# A helical minibinder on the strands of a DUF6314 protein

The binder covered a surface built mostly of β-strands on the DUF6314 domain-containing protein of Chishuiella changwenlii. Aromatic and aliphatic side chains lined this face, with lysines and aspartates around them.

Target sequence: MYTNKPILSFLLGDWTIYREIYSDELLSGQAEGYVTFEESESNSLSYTEKGETYFFDIKKLIPFQKKFLYEFSLDTLTVYFADGVDNGKIYQHYALEDFQNKKVESSEKHFCGNDIYQSYYVIKSDEEFFMKTIINGPKKNFIIDTLFEKVI

Starting minibinder, 94 residues: MPEYQIETAEDAKDVIYQALKLLRSFAISSGEQTASSNASELLDALDNLPDDSERVRRLIRRTLRNIYRFARRYPDFASDPDLQALLRALRRAA

Co-folded model of the target and the binder:
């Protein structure tokens, strides 16, 4: 049933973001920005984020841009890097059945060197969702919390 | 803009530390996971680094390689004044 992708319709459009970055459980940075999901061919969304992150320990405001491709199949969502060094590689993979419960967790871990990436979405309302990325390395751990609010 | 001097192993470790923290912050902000992971690995190597001058120079060279690789794709990082001051010191000590 190809019309049963409510998460695609939910994501489509413009969002503001607020982001917190934790390093070993201590708040190390905060960001503000914008995200746009735009339709593309093959049942996909182009994700573009732009903003600025302030890192407390270096006292520096760092602008950022990042692109992903969200590709929806019958039962999965695959997120690909769409810019940067890893362009074209898979970042995250999710089972779509979990979106029915308004909480979507990564169905598998992504490995980058010795670091393990896990992420999940929590849908708060029709206009708000939360994304948490957990990065576990041998001696360093990061958590990236992003709050998305719909721009109407 | 500060100028950094590397006259001791401790000076070198401080400059390496600041350069790697800057690199990792830009990498995290830009969602560059490989660059971030590599910066963390080098920071760990720095924590365990003996005061041997050849091992210090080897870590400087590894740090410079990672900085240049990232900077080729990220002009805001490449042109950052703090980075440029750190690079001048690291290149002299390499």
């Amino acid at each position: 049933m190809y019309t049963n992708k409510p998460i695609l319709s939910f994501l489509l459009g413009d969002w503001t973001i607020y982001r917190e970055i934790y390093s070993d459980e201590l708040l190390s940075g905060q960001a503000e920005g914008y995200v746009t999901f735009e339709e593309s061919e093959s049942n996909s969304l182009s994700y573009t984020e732009k903003g600025e992150t302030y890192f407390f320990d270096i006292k520096k405001l760092i602008p950022f841009q990042k692109k992903f491709l969200y590709e929806f199949s019958l039962d999965t969502l695959t997120v690909y890097f769409a810019d940067g060094v890893d362009n074209g590689k898979i970042y995250q993979h999710y089972a779509l059945e979990d979106f029915q419960n308004k909480k979507v967790e990564s169905s598998e871990k992504h490995f980058c060197g010795n670091d393990i990436y896990q992420s999940y979405y929590v849908i708060k309302s029709d206009e708000e969702f939360f994304m948490k990325t957990i990065i576990n390395g041998p001696k360093k751990n990061f958590i990236i919390d992003t709050l998305f609010e719909k721009v109407i | 803009m500060p100028e950094y001097q590397i006259e001791t192993a401790e000076d070198a470790k401080d400059v390496i530390y600041q350069a790697l923290k800057l690199l990792r912050s830009f990498a995290i902000s830009s969602g560059e996971q490989t660059a971030s992971s590599n910066a963390s690995e080098l920071l760990d190597a720095l924590d365990n680094l003996p005061d041997d001058s050849e091992r210090v120079r080897r870590l400087i060279r590894r740090t410079l390689r990672n900085i240049y690789r990232f900077a080729r794709r990220y002009p805001d990082f490449a042109s950052d004044p703090d980075l440029q001051a750190l690079l001048r010191a690291l290149r002299r000590a390499a």

All structures and binding outcomes here were computed by a model, and none was measured in an experiment. At each step a script mutated the incumbent, the best design so far. Mutated residues always belong to the binder, and the partners they touch belong to the target.

## Helix 1 and the turn into helix 2

Step 1 was Phe26→Gln + Ser37→Lys. Phe26, in helix 1, lay against target Lys60 and Ile62, while Ser37, in helix 2, hydrogen-bonded to Asp115. The pair was a large loss for predicted binding and was dropped. The model could not place the binder reliably, so either lost aromatic packing or crowding by lysine might have been responsible.

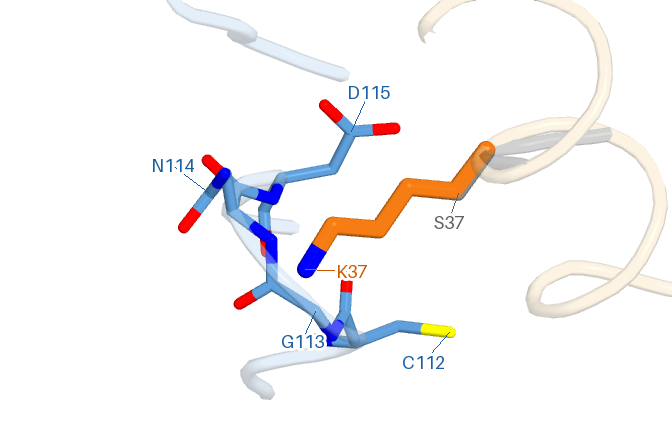
Ser37→Lys overlaid on the earlier pose, with the old side chain gray, the new one orange, and target Cys112, Gly113, Asn114 and Asp115 blue. In every panel, a dashed line is a polar contact in that particular model; some don't hold up in repeat predictions, and the text doesn't count them.

Step 2 tried Glu32→Ala + Thr34→Arg. Glu32, in the loop between the helices, hydrogen-bonded to the backbone of target Val85, and Thr34 grazed Asp86 and Cys112. Predicted affinity declined steeply from the incumbent. No dependable complex emerged; perhaps the turn needed its hydrogen bond or had no room for arginine.

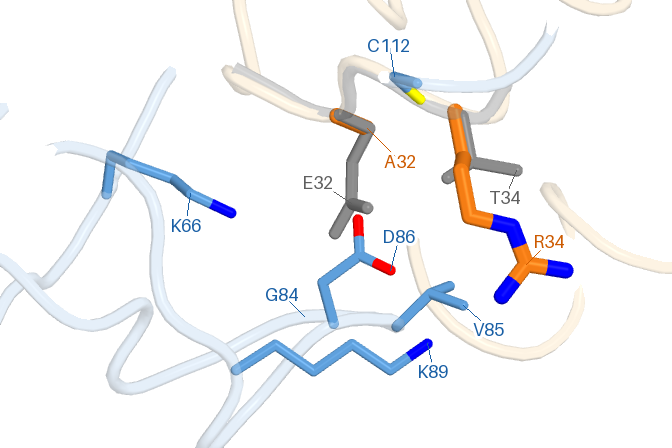
Glu32→Ala + Thr34→Arg on the earlier pose, near target Val85, Asp86 and Cys112.

Step 3 made Ile28→Val + Asp80→Tyr. Ile28 sat on target Ile21, Phe55 and Phe142, and loop residue Asp80 formed a salt bridge with Lys60. With these mutations, the binder was predicted to grip far worse. Its position became uncertain, leaving no contacts to interpret.

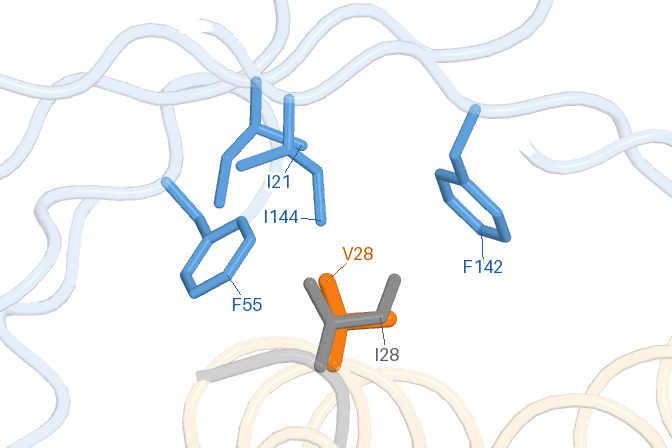
Ile28→Val among target Ile21, Phe55, Phe142 and Ile144.

Step 4 introduced Gly31→His + Gln33→Pro. Gly31, in the loop, brushed target Lys66, while Gln33 rested on Phe81, Tyr91, Cys112 and Tyr117. This was a large gain for predicted binding and became the incumbent. His31 hydrogen-bonded to Glu49 and packed against Lys66 and Phe68, and Pro33 kept all of glutamine's partners but Tyr91. Histidine plausibly filled vacant space, and proline may have steadied the start of helix 2, but neither was tested alone.

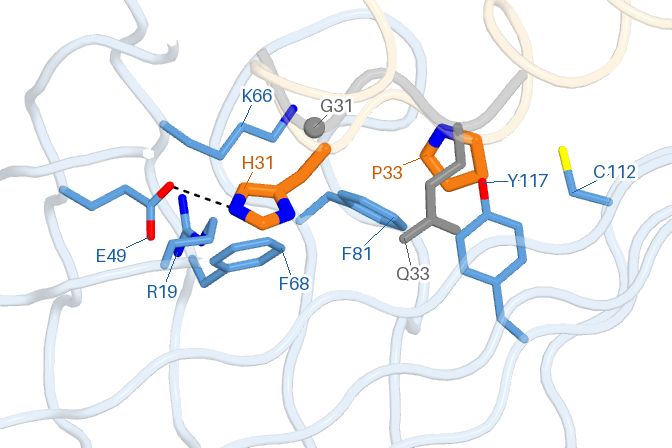
Gly31→His + Gln33→Pro with target Glu49, Lys66, Phe68, Phe81, Cys112 and Tyr117.

## The hydrophobic patches and their rim

Step 5 was Phe26→Ser + Ile28→Asn. Phe26 now touched target Ile62, and Ile28 touched Ile21 and Phe142. Modelled affinity fell far below the incumbent's. No convincing binding mode remained, probably because small polar side chains covered these nonpolar residues poorly.

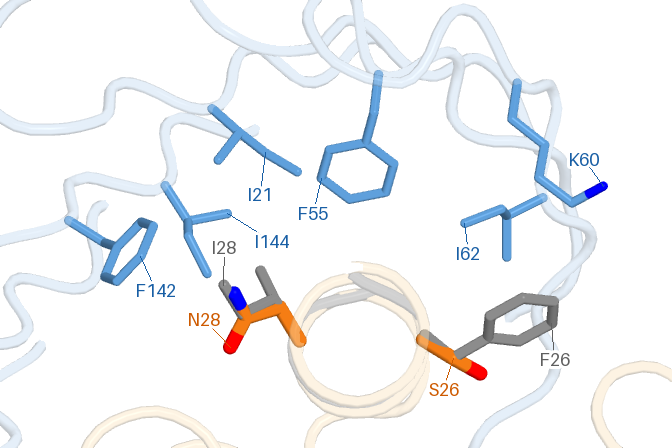
Phe26→Ser + Ile28→Asn on the earlier pose, beside target Ile21, Phe55, Ile62 and Phe142.

Step 6 paired Leu22→Ile + Pro33→Asn. Leu22, in helix 1, leaned on target Lys60, and Pro33 on Phe81, Cys112 and Tyr117. The variant was predicted to grip worse and was set aside. Ile22 only skimmed Ile58 and Lys60, while Asn33 left Phe81 and Cys112, hydrogen-bonding to Tyr117 and, through its backbone, to Lys140. The new bonds apparently did not repay the lost packing.

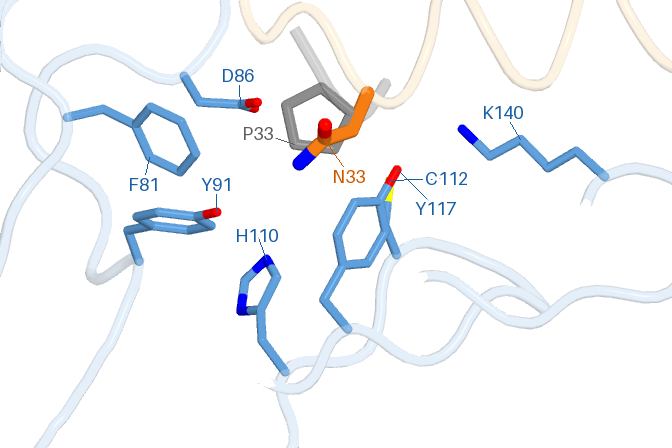
Pro33→Asn with target Phe81, Cys112, Tyr117 and Lys140.

Step 7 tested Asp44→Ser + Tyr74→Ile. Asp44, in helix 2, lay against target Lys139, and loop residue Tyr74 made glancing contact with Lys66 and Gly84. The result was a heavy loss for computed binding, with no trustworthy placement. Removing a negative charge beside lysine may have mattered, but such modest contacts hardly explained the size of the drop.

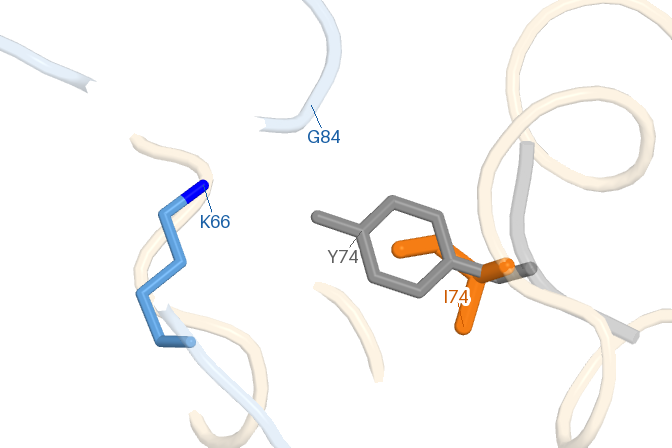
Tyr74→Ile on the earlier pose, near target Lys66 and Gly84.

Step 8 made Phe26→Tyr + Ser36→Ile. Phe26 rested on target Ile62, and Ser36, in helix 2, scarcely reached Tyr117. Predicted affinity improved over the incumbent, and both mutations were kept. Tyr26 held on to Ile62, Ile36 packed against Phe142, and binder Ile28 regained a Phe55 contact lost in step 4. Extending the hydrophobic cover while retaining a ring at 26 was a likely explanation.

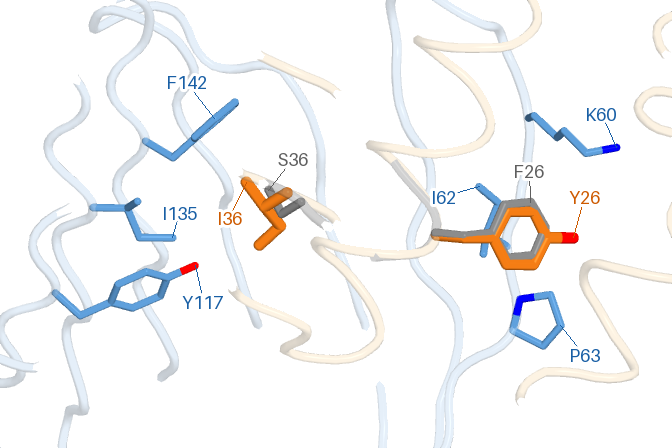
Phe26→Tyr + Ser36→Ile with target Ile62, Tyr117, Ile135 and Phe142.

Step 9 tried Ser25→Thr + Asp44→Glu. Ser25 sat against target Phe55, and Asp44 now formed a salt bridge with Lys139. The modelled grip was weaker, so the incumbent stayed. Thr25 additionally reached Ile62, but Glu44 touched Lys139 without the bridge. Binder Ile28 also lost Phe55 and binder Ile36 lost Phe142, suggesting that the added bulk shifted how the helices sat.

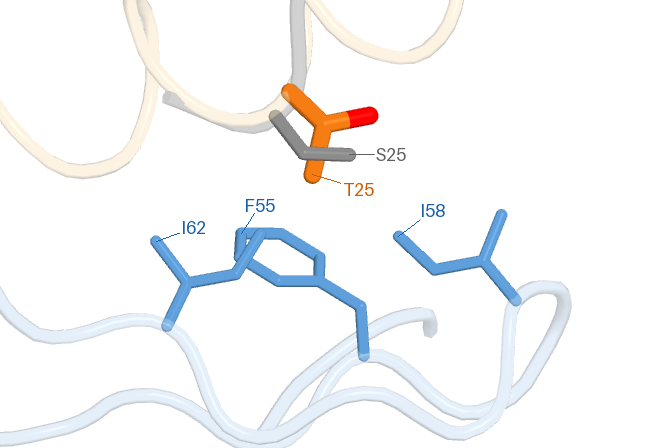
Ser25→Thr beside target Phe55, Ile58 and Ile62.

Step 10 combined Leu22→Ile + Ile28→Val. Leu22 contacted target Lys60, and Ile28 contacted Ile21, Phe55 and Phe142. The pair was roughly binding-neutral in the prediction and was not adopted. Ile22 merely brushed Ile58, but Val28 kept the same partners, so a smaller aliphatic group seemed adequate. That cast suspicion on Asp80→Tyr in step 3 and Pro33→Asn in step 6, although the backgrounds differed.

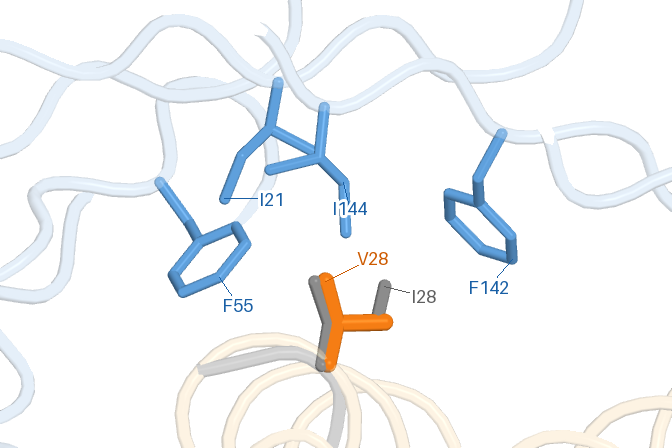
Ile28→Val with target Ile21, Phe55, Phe142 and Ile144.

Step 11 was Ile28→Val + Pro33→Lys. Ile28 occupied that same patch, and Pro33 lay on target Phe81, Cys112 and Tyr117. Computed affinity dropped sharply from the incumbent, and the binder found no well-defined seat. Since valine had just been tolerated, a charge forced among aromatic rings was the likelier cause.

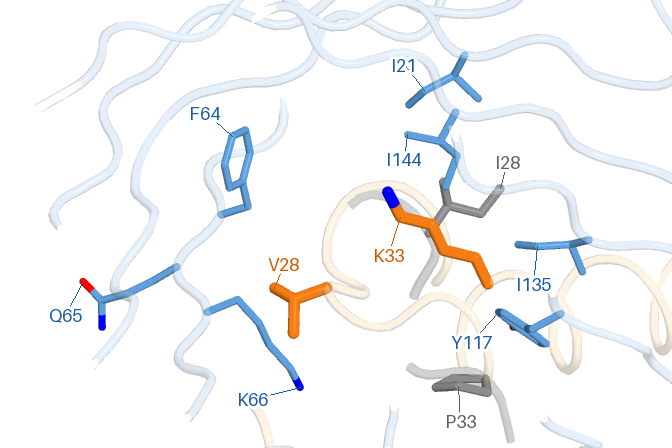
Ile28→Val + Pro33→Lys on the earlier pose, with target Ile21, Phe64, Lys66 and Tyr117.

## Around the strand from target Lys60 to Lys66

Step 12 introduced Leu22→Lys + Asp80→Val. Both original residues engaged target Lys60, one by packing and the other by a salt bridge. The binder was expected to grip far worse with this pair, which was discarded. Lys22 only grazed Ile58, Val80 settled on Ile62, and binder Ile28 slipped off Phe55. Removing an acid and adding a base near Lys60 probably spoiled the charge match.

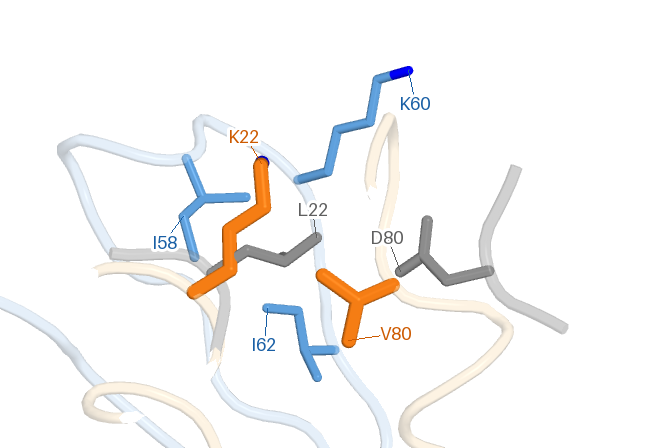
Leu22→Lys + Asp80→Val around target Ile58, Lys60 and Ile62.

Step 13 made Ser29→Ala + Ser30→Asn at the end of helix 1. Ser29 hydrogen-bonded to target Thr53 and touched Phe55, while the Ser30 backbone bonded to Lys66. This was a gain for predicted binding and became the incumbent. Ala29 packed against Phe55 and Phe64, Asn30 met Phe64 and bonded to the Gln65 backbone, and binder Thr34 picked up a hydrogen bond to Asp86. A methyl group may have suited the phenylalanines better than a hydroxyl, while the longer amide could reach the strand's main chain.

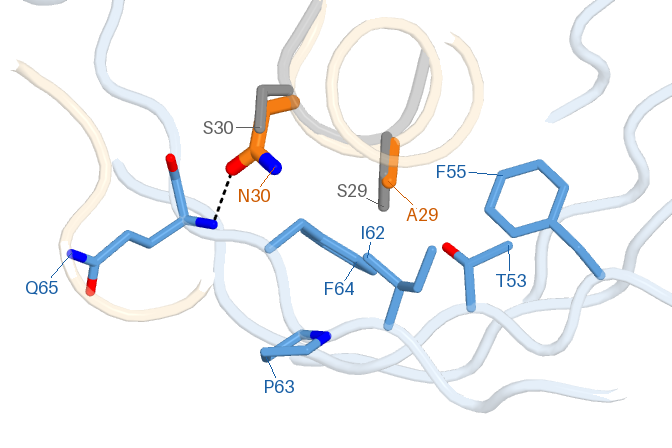
Ser29→Ala + Ser30→Asn with target Thr53, Phe55, Phe64 and Gln65.

## The aromatic floor and its neighbours

Step 14 tested Ser25→Ala + Pro33→Gln. Ser25 touched target Phe55, and Pro33 still covered Phe81, Cys112 and Tyr117. Predicted affinity showed no real departure from the incumbent, which stayed. Both replacements preserved the packing, and Gln33 added a hydrogen bond to His110 as binder Thr34 lost its bond to Asp86. Covering this patch seemed to matter more than proline itself.

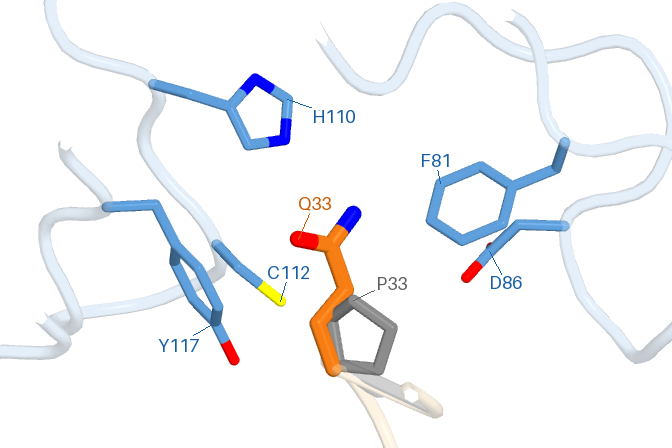
Pro33→Gln among target Phe81, His110, Cys112 and Tyr117.

Step 15 tried Ile28→Arg + Asp76→Ser. Ile28 lay on target Ile21, Phe55 and Phe142, and Asp76, in helix 4, on Pro63. The binder gripped worse in the model. Arg28 kept the phenylalanines and hydrogen-bonded to target Ser23 and Ser28 but left Ile21, while Ser76 hardly reached Pro63. Lost packing at either site, or a charge in a nonpolar patch, could have accounted for it.

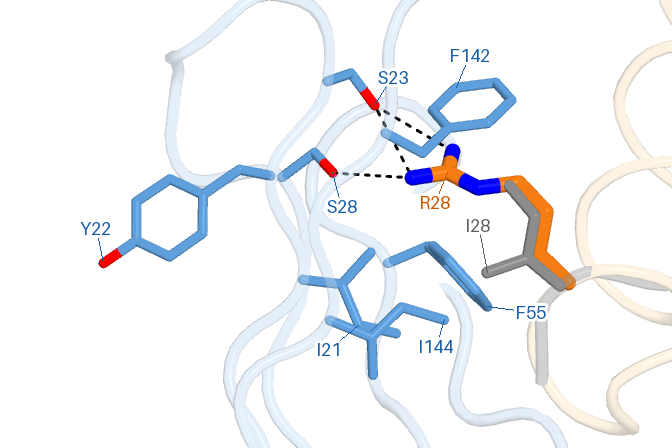
Ile28→Arg with target Ile21, Ser23, Ser28, Phe55 and Phe142.

Step 16 was Arg24→Val + Asn30→Glu. Arg24, in helix 1, lay against target Phe142, and Asn30 engaged Phe64 and the Gln65 backbone. The pair was a loss for predicted binding. Val24 nearly lost Phe142, whereas Glu30 kept asparagine's contacts and bonded through its backbone to Lys66. Valine may have been too short, though a cost from the new charge could not be excluded.

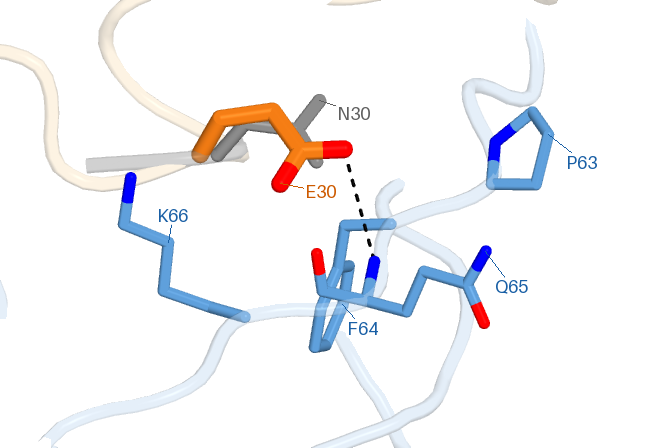
Asn30→Glu beside target Pro63, Phe64, Gln65 and Lys66.

## The interface as a whole

The best design came from step 13 and carried Phe26→Tyr + Ser29→Ala + Ser30→Asn + Gly31→His + Gln33→Pro + Ser36→Ile. It was predicted to bind far better than the start, with a confidently modelled interface.

Final sequence: MPEYQIETAEDAKDVIYQALKLLRSYAIANHEPTAISNASELLDALDNLPDDSERVRRLIRRTLRNIYRFARRYPDFASDPDLQALLRALRRAA

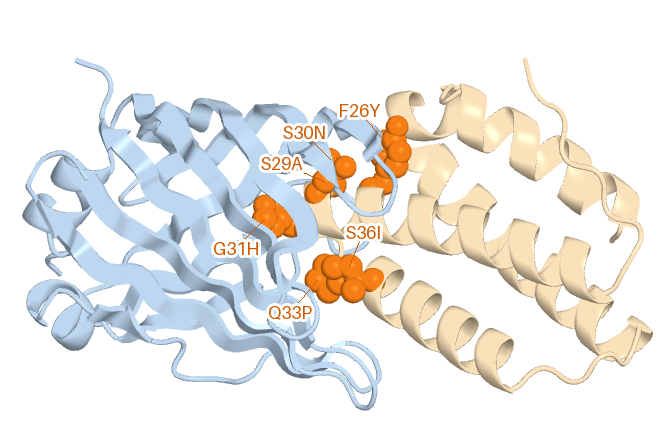
The final complex, with the target pale blue, the binder pale orange and side chains that differ from the start as orange spheres.

The predictions favored a binder that covered the target's nonpolar strand residues: an aromatic ring at 26 on Ile62, isoleucine or valine at 28 on Ile21, Phe55 and Phe142, small residues at 25 and 29 against Phe55, and isoleucine at 36 with a long side chain at 24 on Phe142. Around the turn they favored asparagine at 30 for the Gln65 backbone, histidine at 31 for Glu49 and Phe68, glutamate at 32 near Lys66 and Val85, and proline or glutamine at 33 over Phe81, Cys112 and Tyr117. At the rim they favored keeping binder Asp44 and Asp80 opposite target Lys139 and Lys60.

Because mutations came in pairs, these assignments remained inferences. The changes to avoid, by these predictions, were small polar residues at 26, asparagine or arginine at 28, asparagine or lysine at 33, and loss of the aspartates facing the target's lysines.